# A nanobody against a DUF3887 domain-containing protein

The nanobody covers a surface of strands and adjoining loops on a DUF3887 domain-containing protein from *Synechococcus elongatus*, where hydrophobic side chains lie beside acidic ones. All structures here, and all verdicts on whether binding rises, falls or holds, come from computation rather than measurement.

Target sequence: MQTNTGQFRLRLLFNQQEQVVGYDLPDFVEPPEAVARNFVQALPKNQSLKARALLSPLLKTELFPQQVEQRWTTLQQRTGPFQQIVNVRNAGTEAGITLLLVEVRFRNADDSLFISLDGDNRITNVDFPENPRPN

Starting nanobody, numbered sequentially rather than by an antibody scheme: QVQLVESGGGLVQAGGSLRLSCTASGYTFSNNYNAWYRQAPGKERELVAAIIDRGLTFYADSVKGRFTISRDNTKNTVSLQMDSLKPEDTAVYYCNAILRKPRLGTSSHFWGQGTQVTVSS

This is the structural model for those sequences.
């Protein structure tokens, strides 16, 4: 099992005199579990820009930053405040969609957020439960 | 009132097959997520299979190639065909339904009461 789940690739850029004039930034691919975890961790920290940066372009056009905060706040009205992420499960990839289940503990509830990722590991769907499971 | 009713559990010998069924009342399944979970004694509940919008299916590694989730939206039924059963598949199996409300950005989660599957060696 890799403890560092990313991949790294470096490419050098040359001019016509074969001198190094630059390089591409590392091609680091965040693993799906990290994307889902980072998204959920950003919500209680009020890091709306960080959370939004993980969304696919299509979802960004459908979900404004204040809507993410409103849905998170509304959830916590029923669950109490966020306490921790208990587990992140990767259910696998089918037809370019990766399904993640982020198990979250709140003061008064434990439940899972279903998060779908596209082929670039960007979030295409997040479901906030209306009737979270009380602990 | 939304209710999920599982059926099809029971005792089977290793190598055998069972088909679990989960029928919903009080709403329709279309364009929603459905899943099967299982919990063996002394273990945490784990995802077994999921079917999401447009019929995409996902499976736990331990069941891939042996289990098949399917959904019949006209009958409000989600099924789990379980083939090549092993003693390690022994657990209570729970049906889970997630009714998505995309305009609200929320979902309602429902669970069945569970059905026992026992696989003898």

## Trial 1: F58W and G105L

Together, these substitutions are expected to enhance affinity, and both carry forward. In CDR2, Phe58 lay across target residues 91–94, Ile97 and Leu99; as the pose shifts, Trp58 rests against the target's Arg89 instead. In CDR3, Gly105 hardly reached the target. Leu105 packs against its Phe64, Gln67, Val68 and Arg71 and forms a backbone hydrogen bond with its Phe128. Covering this helical patch plausibly helps, though neither substitution is tested alone.

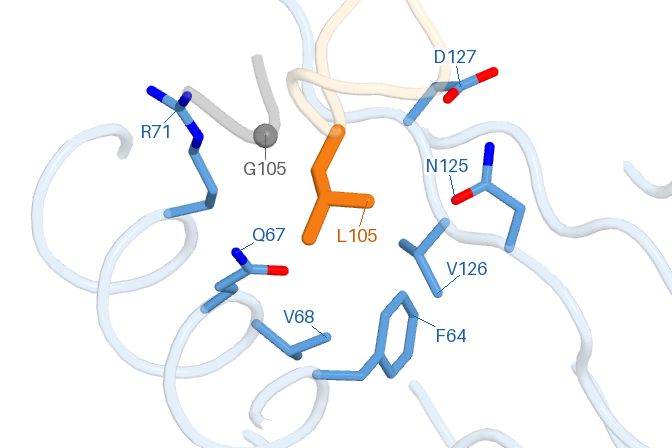
G105L, with the old residue in gray, the new in orange and target residues, including Phe64, Gln67, Val68 and Arg71, in blue. Throughout, dashed lines are the polar contacts of just the one model drawn; the discussion ignores those that don't recur across predictions.

## Trial 2: Y33M and L105W

This variant is predicted to bind far worse than the running best. Tyr33 in CDR1 packed against the target's Leu101 and Phe114, while Leu105 occupied the helical patch. The variant has no reliable pose, so losing a flat ring at 33, adding bulk at 105, or both could be responsible.

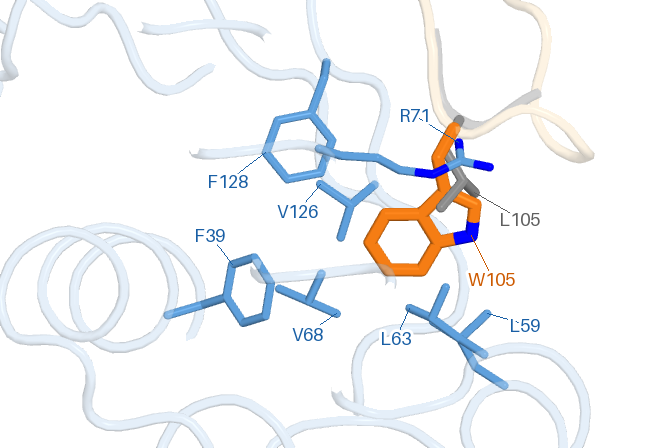
L105W among target residues including Leu63, Val68, Arg71 and Phe128.

## Trial 3: R54L and H109R

The pair is expected to help greatly and joins the running best. Arg54 in CDR2 only grazed the target, whereas Leu54 packs against its Glu94. His109 in CDR3 hydrogen-bonded to the target's Asp111 and touched its Pro129. Arg109 forms a salt bridge with Asp111, hydrogen-bonds to the target backbone at Ser112 and Asp127, and lies against Phe114 and Pro129. A long, positive side chain seems suited to this acidic site, but the two substitutions share the credit.

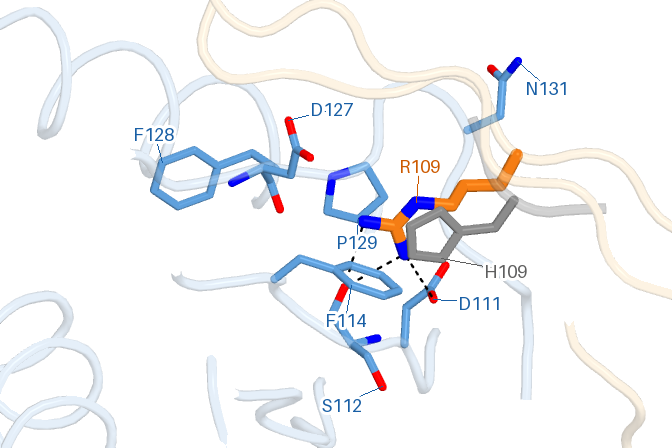
H109R beside the target's Asp111, Ser112, Phe114, Asp127 and Pro129.

## Trial 4: R100Q

With R100Q, the nanobody is much less likely to bind, by the model. Arg100 in CDR3 formed a salt bridge with the target's Asp127, which the shorter, neutral glutamine scarcely reaches. The binder's Pro102 also loses its backbone hydrogen bond to the target's Asn125, suggesting that the effect spreads along the loop.

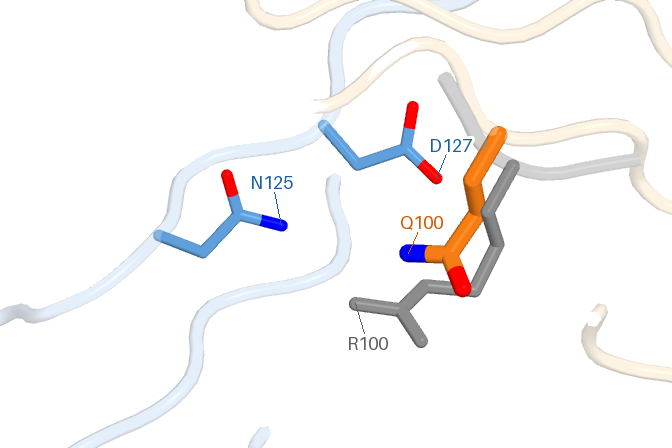
R100Q near the target's Asn125 and Asp127.

## Trial 5: L54D and S107N

These substitutions are expected to reduce affinity sharply. Leu54 rested on the target's Glu94, and Ser107 in CDR3 paired its backbone with the target's Phe128 and Glu130. No dependable pose emerges. Aspartate could repel Glu94, and asparagine could crowd the backbone pairing.

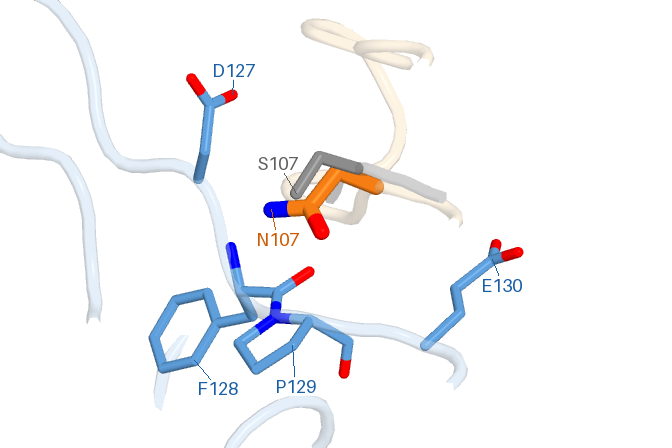
S107N alongside target residues Asp127 to Glu130.

## Trial 6: S108Q

S108Q is expected to hurt. Ser108 in CDR3 hydrogen-bonded to the target's Glu130, whereas glutamine merely packs against it. The bond from the binder's Pro102 to the target's Asn125 disappears too. Serine's short reach probably places its hydroxyl where the longer amide cannot bond.

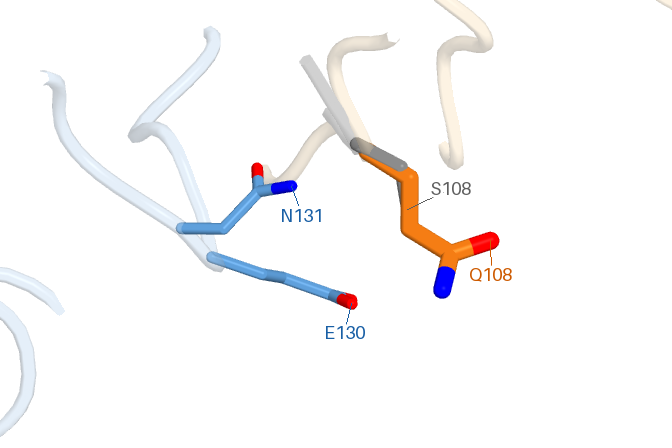
S108Q beside the target's Glu130 and Asn131.

## Trial 7: I52F

The I52F variant is predicted to bind better and becomes the running best. Ile52 in CDR2 touched only the target's Leu99, while phenylalanine reaches Ala91 and Leu101 as well. The broader ring probably covers these nonpolar strand residues more fully. Elsewhere, the binder's Arg109 gains packing against the target's Asp111 and loses its bond to the Asp127 backbone.

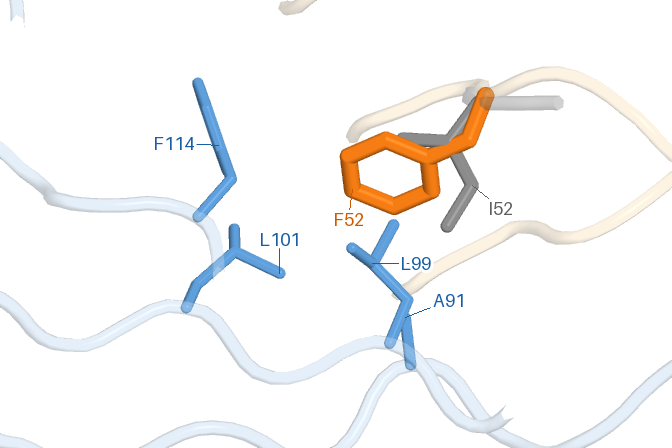
I52F with the target's Ala91, Leu99, Leu101 and Phe114.

## Trial 8: R109L

A large drop in affinity is expected from R109L. In the running best, Arg109 forms salt bridges with the target's Asp111 and Asp127 and hydrogen-bonds to its Ser112 backbone. Leucine keeps the packing against the target's Phe114 but makes none of these bonds. The pose shifts, and the salt bridge from the binder's Glu44 to the target's Arg105 breaks. Hydrophobic contact apparently cannot replace arginine's polar network.

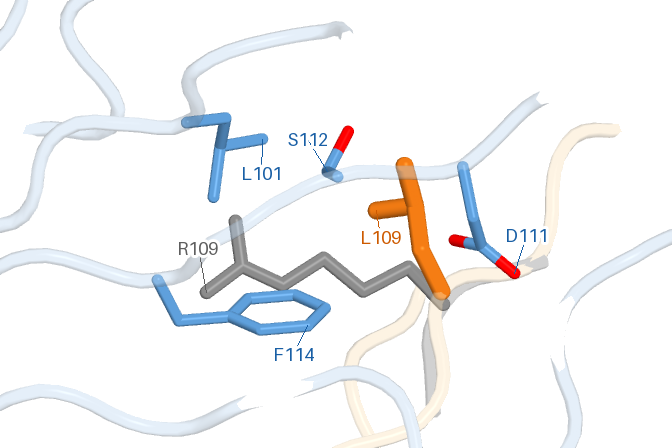
R109L near the target's Asp111, Ser112 and Phe114, with the old binder laid onto the new pose.

## Trial 9: R103Q and S107I

By the model, this variant is far less likely to bind. Arg103 in CDR3 only brushed the target's Gln67. Ser107, besides pairing backbones, hydrogen-bonds to the target's Asp127 in the running best. The variant's pose is uncertain. Bulky, nonpolar isoleucine at 107 is the likelier culprit, though R103Q cannot be cleared.

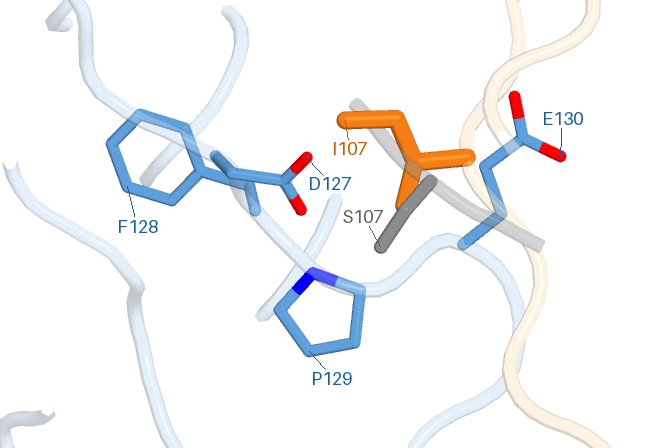
S107I by target residues Asp127 to Glu130, with the variant laid onto the earlier design's pose.

## Trial 10: S107T and S108G

This pair is expected to hurt badly. The two serines bonded to the target's Asp127 and Glu130, and their replacement leaves no trustworthy pose. Threonine retains a hydroxyl but adds a methyl that may not fit, while glycine removes a hydroxyl and may loosen the loop.

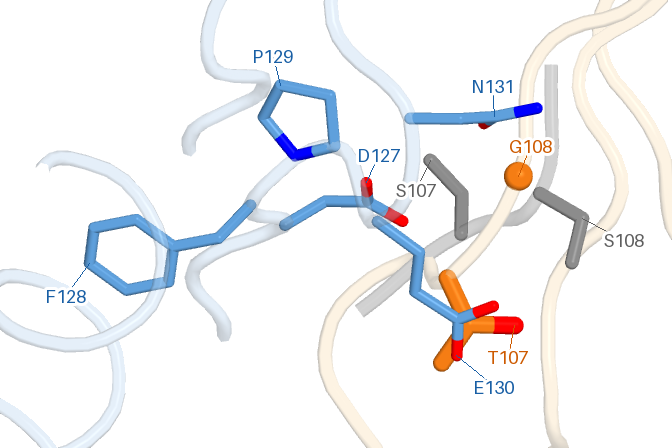
S107T and S108G by target residues Asp127 to Asn131, with the variant laid onto the earlier design's pose.

## Trial 11: Y33F

Y33F is expected to leave affinity about unchanged, and the running best keeps tyrosine. Both rings pack against the target's Leu99 and Phe114, so the hydroxyl appears dispensable.

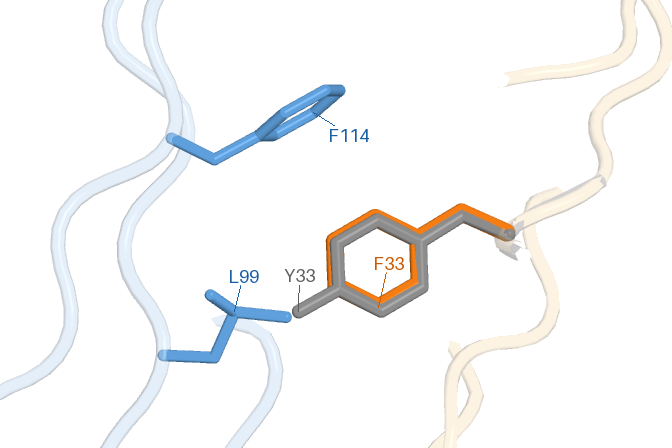
Y33F against the target's Leu99 and Phe114.

## Trial 12: L105D

With L105D, the nanobody is predicted to bind much worse. Leu105, which now packs against the target's Leu63 and Gln67, also holds a backbone bond to its Phe128. The aspartate variant cannot be placed with confidence. A short, charged side chain probably sheds water at too high a cost in this largely nonpolar site.

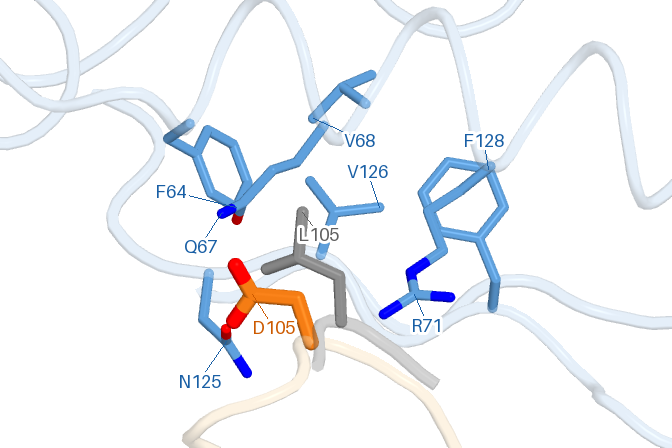
L105D among target residues including Phe64, Gln67, Val68 and Phe128.

## Trial 13: S108Y and R109E

These substitutions are expected to reduce affinity greatly. They remove Ser108's hydrogen bond to the target's Glu130 and Arg109's salt bridges, and the model settles on no pose. Glutamate would face two target aspartates, and tyrosine may be too large; their effects cannot be separated.

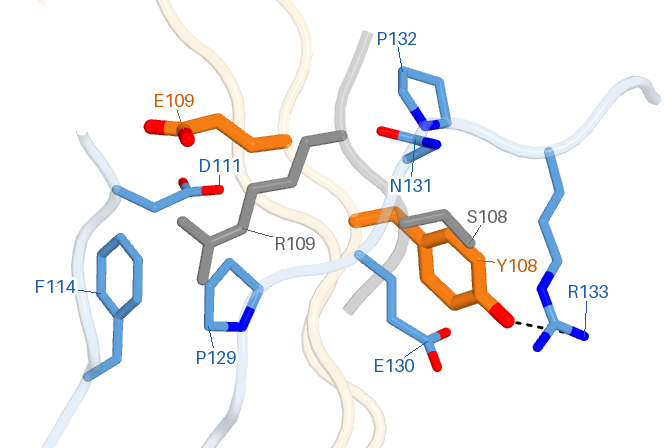
S108Y and R109E near the target's Asp111, Phe114, Pro129 and Glu130.

## Trial 14: Y33Q and R109K

The model makes this variant much less likely to bind, and its pose is unresolved. Glutamine lacks the ring that Tyr33 laid against the target's Leu99 and Phe114. Lysine keeps Arg109's charge but lacks the branched tip that bonds to several partners at once. Either loss might suffice.

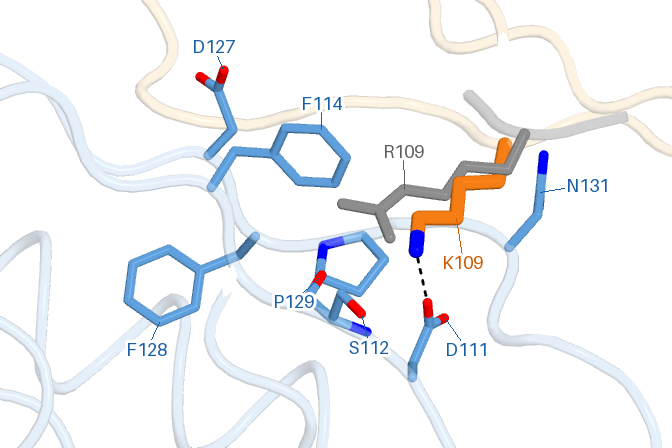
R109K beside the target's Asp111, Ser112, Phe114 and Asp127.

## Trial 15: R100I and L104S

The combination is predicted to bind worse. In this running best, Arg100 makes only glancing contact with the target's Asp127, as does isoleucine. Ser104 in CDR3 preserves Leu104's backbone bond to the target's Arg71. These contacts do not explain the decline, though the loop may be disturbed: the binder's Pro102 loses its bond to the target's Asn125, and Arg109 its packing against the target's Asp111.

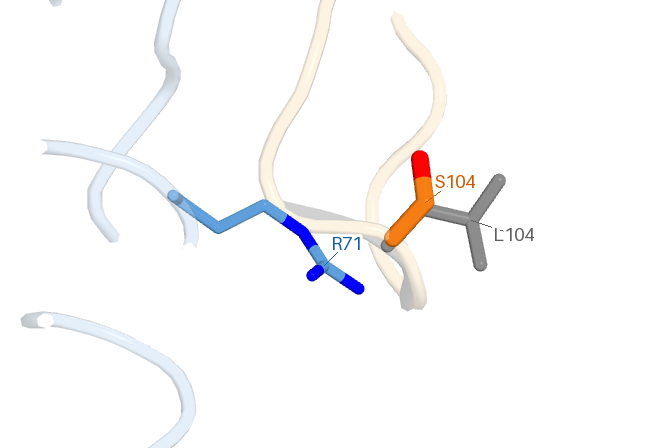
L104S next to the target's Arg71.

## Trial 16: L54D

On its own, L54D is expected to hurt severely. Leucine packed against the target's Glu94, but aspartate finds no lasting contact, probably because the two acids repel. The binder's Pro102 and Ser107 lose hydrogen bonds to the target's Asn125 and Asp127, respectively, although its Arg100 regains the Asp127 salt bridge. L54D alone might therefore account for trial 5.

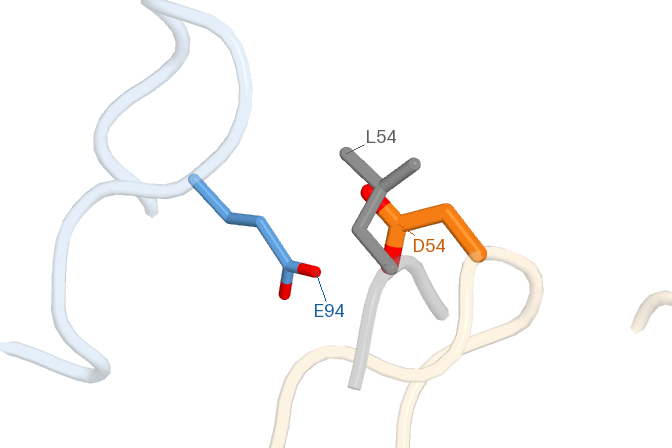
L54D near the target's Glu94.

## The resulting design

The overall best comes from trial 7 and carries I52F, R54L, F58W, G105L and H109R. It has a confidently modelled interface and is predicted to bind far better than the starting nanobody.

Final sequence: QVQLVESGGGLVQAGGSLRLSCTASGYTFSNNYNAWYRQAPGKERELVAAIFDLGLTWYADSVKGRFTISRDNTKNTVSLQMDSLKPEDTAVYYCNAILRKPRLLTSSRFWGQGTQVTVSS

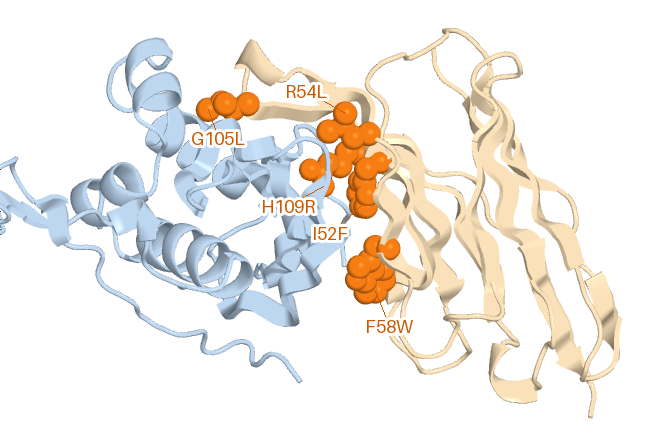
The whole final complex, with the target in pale blue, the binder in pale orange and side chains that differ from the start as orange spheres.

## What this target wants from a binder

The predictions favor a CDR3 that pairs its backbone with the target's Phe128 and Glu130 and offers polar partners to the nearby acids. That means arginine at binder position 109, facing the target's Asp111 and Asp127, and small hydroxyl-bearing serines at 107 and 108, though 107 is never changed alone. Arginine is also preferred at 100, even though its salt bridge comes and goes.

Elsewhere they favor hydrophobic binder residues: leucine at 105 against the target's helical patch, phenylalanine at 52 over its Ala91, Leu99 and Leu101, and tyrosine or phenylalanine at 33 against its Leu99 and Phe114. Leucine at 54 and tryptophan at 58 extend this cover, although each enters with a second substitution.

The predictions argue against aspartate at binder positions 54 and 105, against removing the positive charge at 100 or 109, and against enlarging the serines at 107 and 108.